Mutating a minibinder against a DjlA domain protein

The target is the co-chaperone DjlA N-terminal domain-containing protein.

Target sequence: MLLMKLATEEKFAFLQLAQYIAKLDGEYGPKEREVVNEYCTEMGIENVEINIELFDLESILAVFKSAKSQKIAMLSLMVLIHIDDKYGIYEHKVMYNIAQKFHLDERQMHLFSMWGKAGSAIYEQALVFIED

Starting binder sequence: SKVKSLLYEAIKKLREMAKIVDESQDEVDKIEKMADEVTDENLKKNSMKILYKMVDLMMLRKKKAKDDPDKDKKVKKLDKEAADLQNEVLKILQ

All structures and binding effects described here are predicted by computation rather than measured.

Round 1 makes the binder mutations V55Y, K62N and D79V, which are predicted to weaken binding. The binder's K62 and D79 both hydrogen-bond to target Y90, whereas the shorter N62 makes no lasting contact and the nonpolar V79 only grazes the ring. Y55 keeps valine's contacts with target I89, Y90 and K93, but its neighbours L51 and M58 lose their packing, perhaps through crowding. The starting design remains the parent.

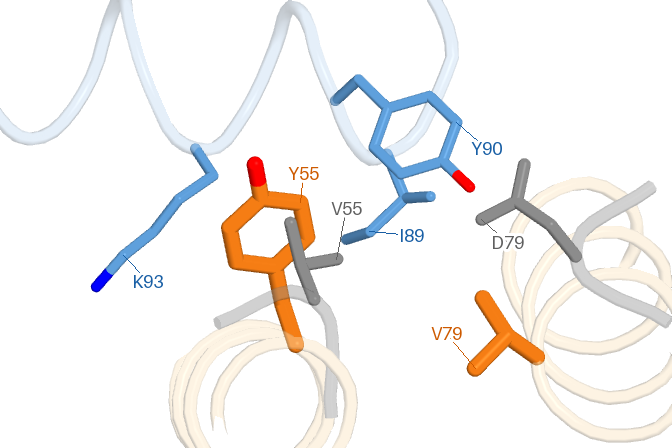
V55Y and D79V near target I89, Y90 and K93, with old side chains gray, new ones orange and target residues blue. Dashes in these pictures mark polar contacts in a single prediction; some don't hold up in repeat predictions, and the text doesn't count them.

Round 2 tries L51I, K62P and L90R, and the predicted effect is strongly negative. In the parent, L51 and L90 both rest against target I89; the variant cannot be placed reliably on the target. Proline may disrupt binder helix 3, and arginine brings charge to a hydrophobic contact, but their effects cannot be separated. The set is dropped.

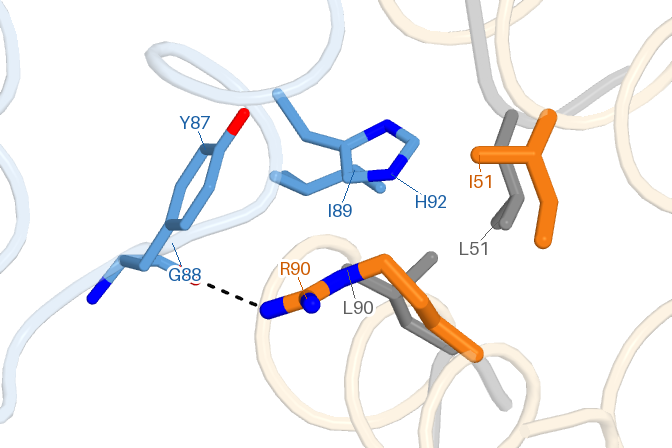
L90R and L51I near target Y87, G88, I89 and H92.

Round 3 introduces M58K, M59W and A83T, and is predicted to strengthen binding. Binder M59 packs only against target Y90, while the broad tryptophan ring also reaches target K93 and V94. K58 retains the packing against Y90, and T83 brushes target I89 and Y90. The wider coverage plausibly outweighs the loss of hydrogen bonds from binder Y52 to target H92 and binder K62 to target Y90, though no mutation is tested alone. All three enter the new parent.

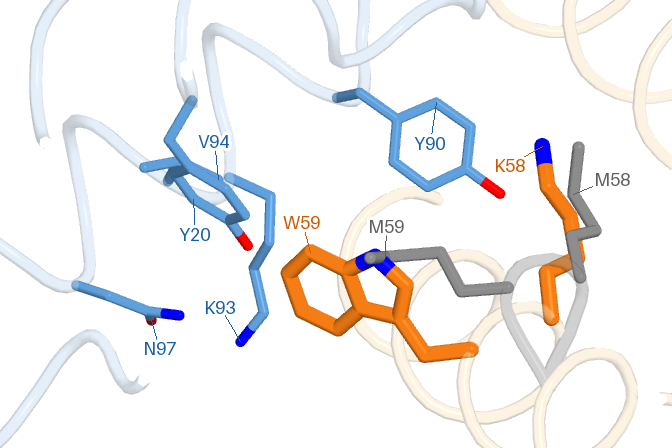
M59W and M58K near target Y90, K93, V94 and N97.

Round 4 combines Y52F, L60K and N87Y, leaving predicted binding about the same. Like tyrosine, F52 lies against target I89, H92, K93 and Y96, suggesting that the hydroxyl is dispensable. The new tyrosine at binder position 87 trades a hydrogen bond to the target's I89 backbone for packing against target K86, Y87 and G88. Position 60 stays out of contact. The parent is kept.

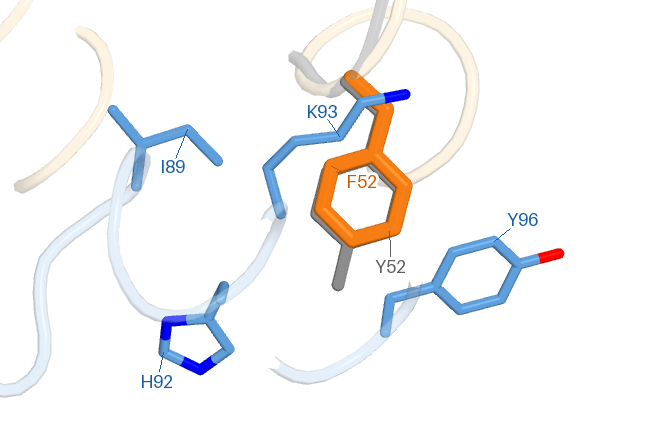
Y52F among target I89, H92, K93 and Y96.

In round 5, M54Q, Q86A and N87Y are predicted to diminish binding sharply. A86 still meets target I89, while binder Y87 gives up the backbone hydrogen bond and packs only against target G88. Since N87Y is tolerated in round 4, suspicion falls on its companions: alanine offers less surface, and a polar residue at the noncontacting position 54 might unsettle the binder's fold. None is retained.

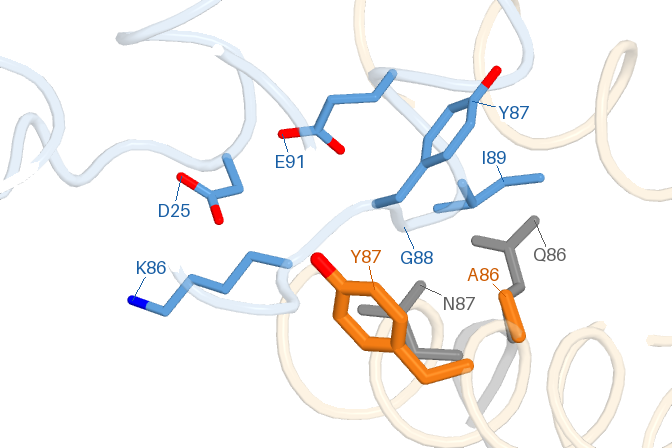
N87Y and Q86A near target K86, Y87, G88 and I89.

Round 6 tests K58F, K80S and L90F, with a large negative predicted effect. F90 adds target Y87 to leucine's contacts, but F58 hardly reaches target Y90, and binder W59 loses its packing against target Y90, K93 and V94. Position 80 makes no contact either way. The new rings may shift the binder at W59's expense, even though binder Y52 regains its hydrogen bond to target H92. The parent stands.

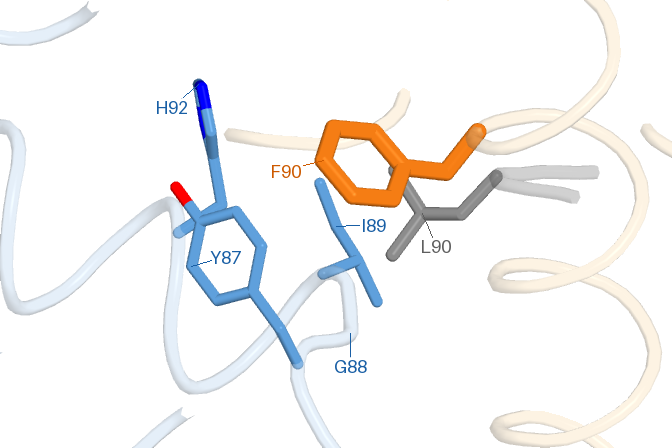
L90F beside target Y87, G88, I89 and H92.

Round 7 makes Y52F, D79E and K80L, and the predicted effect is neutral. F52 again preserves the ring's contacts. The longer E79 keeps a hydrogen bond to target Y90 without aspartate's packing, and binder K58 gains a hydrogen bond to the same residue. L80 stays off the target. Either acid seems workable at position 79, but the parent is unchanged.

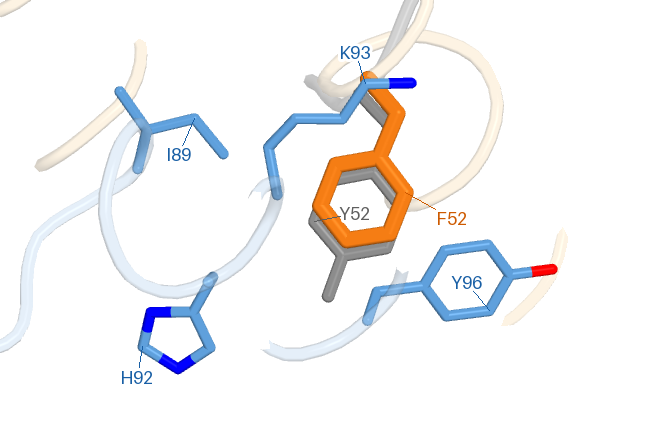
Y52F with target I89, H92, K93 and Y96.

Round 8 brings D56F, K80R and Q86M, which are predicted to weaken binding greatly. The parent's D56 forms a salt bridge with target K93, and its Q86 lies against target I89. The variant has no dependable binding geometry, so its contacts are unknown. Removing the lysine's charge partner is a plausible cause, although the other mutations may contribute. All are discarded.

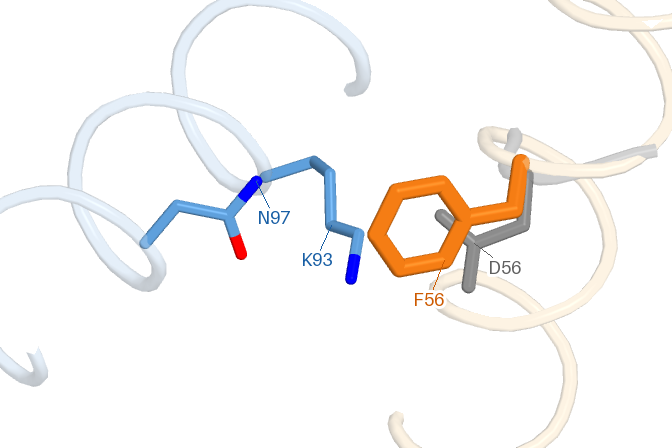
D56F near target K93 and N97, with the variant overlaid on the parent's pose.

For round 9, with Y52A, R61M and Q86A, the predicted effect is strongly negative. Alanine removes the ring that spans target I89, H92, K93 and Y96, and Q86A trims another side chain touching I89; binder R61 has no stable contact to lose. The modelled complex becomes uncertain, possibly because too much packing surface is gone. The parent is kept.

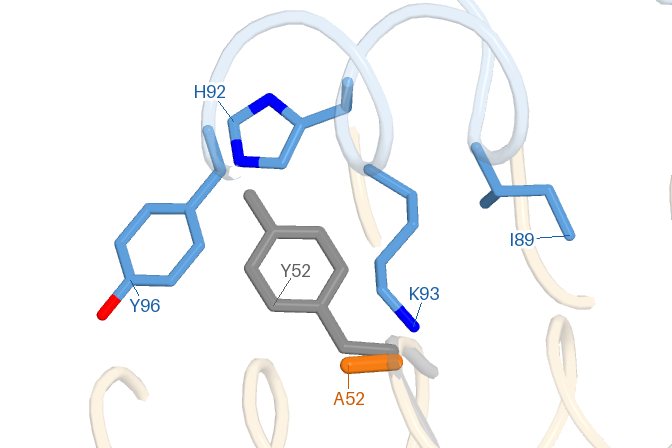
Y52A near target I89, H92, K93 and Y96.

Round 10 tries K58F, K66Q and T83L, and is predicted to diminish binding. L83 packs against target Y90, which threonine only skims, but binder positions 58 and 79 both stop packing there. Q66 loses lysine's marginal contact with target E53. As in round 6, phenylalanine at 58 fails to reproduce lysine's contact, so a flexible chain may fit better. The mutations are dropped.

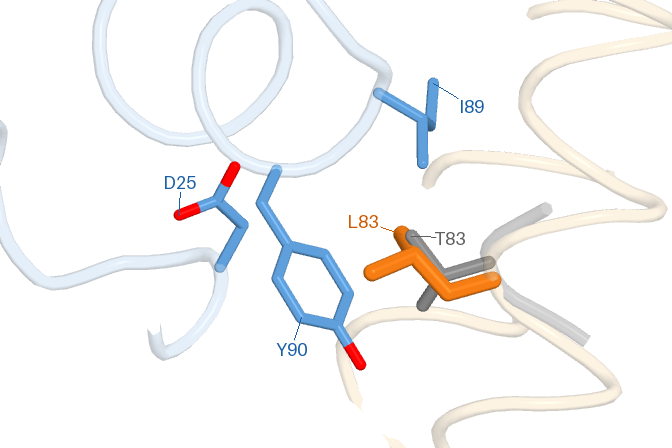
T83L near target D25, I89 and Y90.

Round 11 introduces Y52E, V55I and K66R, which are predicted to weaken binding substantially. I55 keeps valine's contacts, and R66 loses a faint contact with target E53. The largest change is at position 52, where glutamate merely grazes target K93 and leaves target I89, H92 and Y96. That loss probably dominates, despite new contacts from binder M48 to target H92 and from binder K62 and T83 to target Y90. The parent stays.

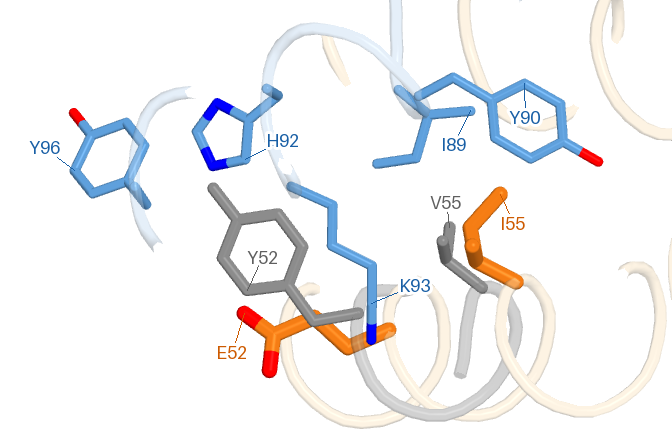
V55I and Y52E near target I89, Y90, H92, K93 and Y96.

Round 12 combines V55H, D56W and N87A, with a strongly negative predicted effect. Together they put a larger polar ring where valine nestles among target I89, Y90 and K93, remove the salt bridge to K93, and delete the amide that bonds to the I89 backbone. No trustworthy arrangement emerges to show which matters most, and none is carried forward.

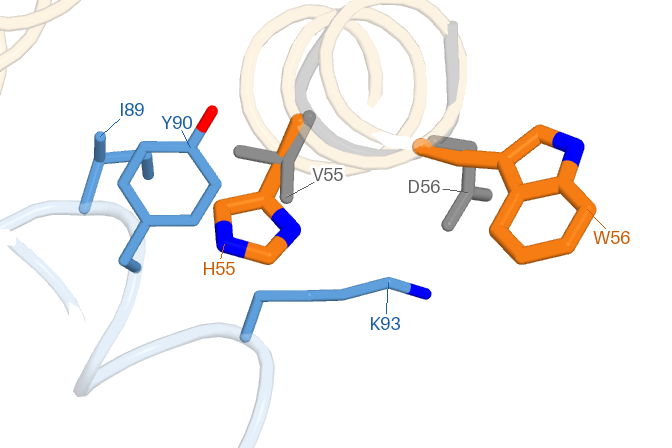
V55H and D56W near target I89, Y90 and K93, with the variant overlaid on the parent's pose.

Round 13 makes V28L, R61Y and D67G, and is predicted to boost binding. These positions lie in binder helix 2, helix 3 and a loop, respectively, and none holds a target contact before or after. The contacts therefore do not explain the gain; better internal packing or an easier turn at glycine is only conjecture. This variant becomes the parent.

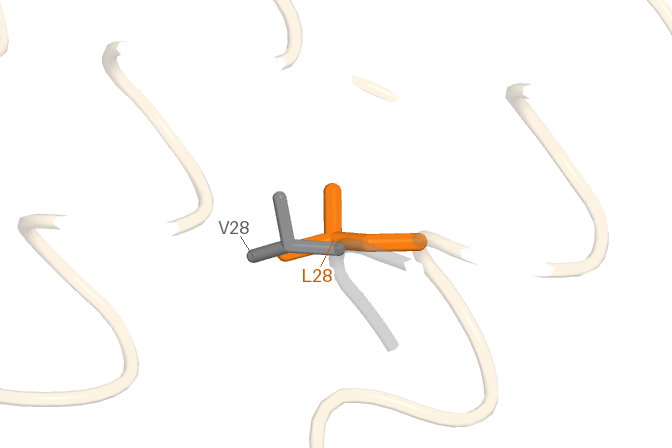
V28L in the binder, with no target residue near enough to draw.

In round 14, L51I, Q86S and L90W are predicted to diminish binding markedly. I51 and W90 keep the leucines' partners, but the small S86 scarcely reaches target I89. Binder Y52 stops packing against target I89 and H92, though it gains a hydrogen bond to H92, and binder W59 loses target K93. As in round 6, a bulky ring at 90 accompanies lost packing elsewhere, suggesting that it displaces the binder. The set is dropped.

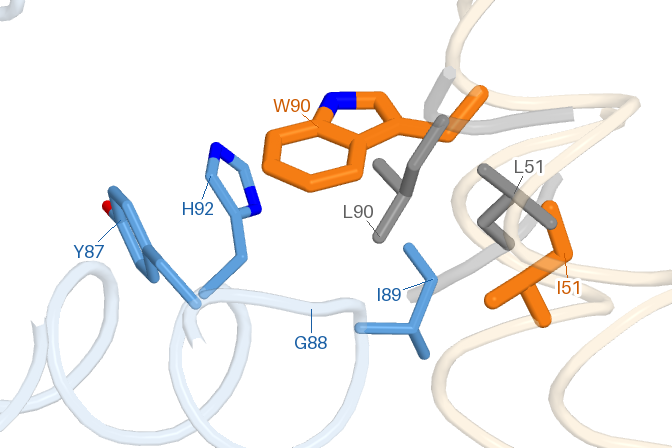
L90W and L51I near target Y87, G88, I89 and H92.

Round 15 tests L14I, Y52F and N87Y, and predicted binding is essentially unchanged. Position 14, in helix 1, stays clear of the target, and F52 keeps tyrosine's packing. Binder Y87 exchanges asparagine's backbone hydrogen bond for contact with target K86 and Y87, apparently an even trade. The parent is retained.

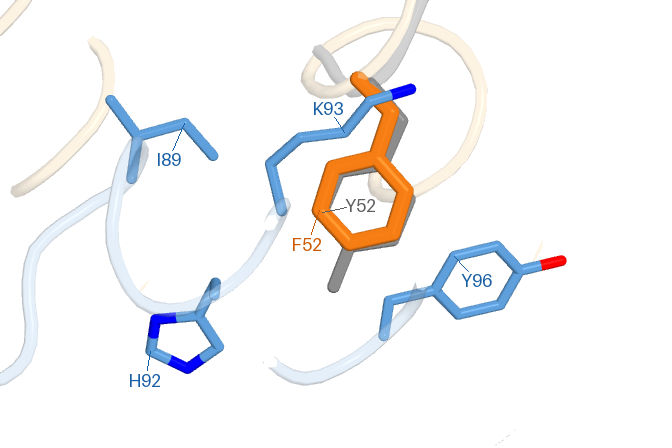
Y52F beside target I89, H92, K93 and Y96.

Round 16 brings M48H, Y52N and K62F, and the predicted effect is negative. H48 packs against and hydrogen-bonds to target H92, which methionine only brushes. N52 keeps target K93 and Y96, with a backbone hydrogen bond to K93, but loses I89 and H92. F62 cannot hydrogen-bond to target Y90, and binder D79 stops packing there, although binder K58 picks up a bond to it. The gains seem insufficient to offset the losses, and the parent stands.

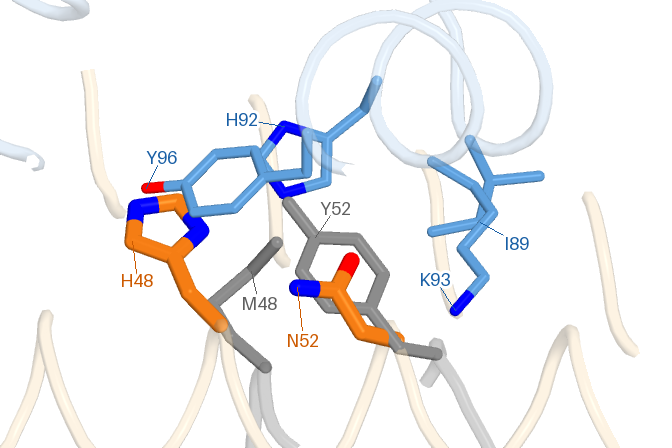
Y52N and M48H near target I89, H92, K93 and Y96.

The best design overall comes from round 13. It carries V28L, M58K, M59W, R61Y, D67G and A83T, has a confidently modelled interface, and is predicted to bind more strongly than the start.

Final binder sequence: SKVKSLLYEAIKKLREMAKIVDESQDELDKIEKMADEVTDENLKKNSMKILYKMVDLKWLYKKKAKGDPDKDKKVKKLDKEATDLQNEVLKILQ

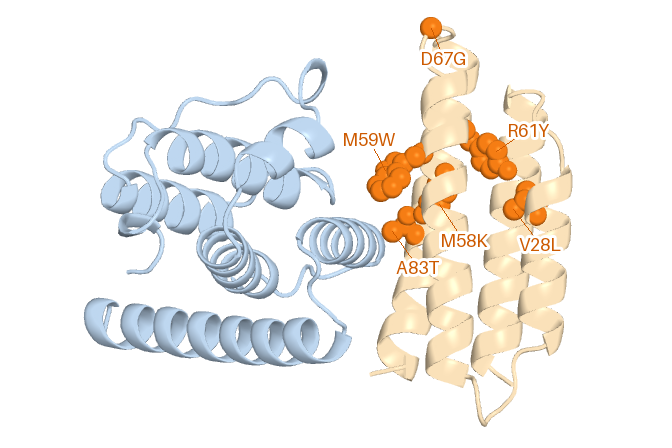
The whole final complex, with the target pale blue, the binder pale orange and side chains that differ from the start as orange spheres.

The predictions favor a binder whose helices 3 and 4 cover the target from G88 to Y96, especially I89, Y90 and K93. Because mutations come in groups, individual preferences are inferences. For packing, the binder does best with tyrosine or phenylalanine at 52, tryptophan at 59, a compact valine at 55, leucines at 51 and 90, glutamine at 86 and a flexible chain such as lysine at 58. Polar partners surround this patch: binder D56 pairs with target K93, binder K66 with target E53, and binder K62 and an acid at 79 hydrogen-bond to target Y90. Binder position 87 suits asparagine, with tyrosine tolerated in some combinations.

The predictions disfavor combinations that remove the ring at 52, shorten 86, put aromatic bulk at 55, 56, 58 or 90, place proline in helix 3, or strip target Y90 and K93 of their polar partners. A new contact tends not to pay when established packing is lost alongside it.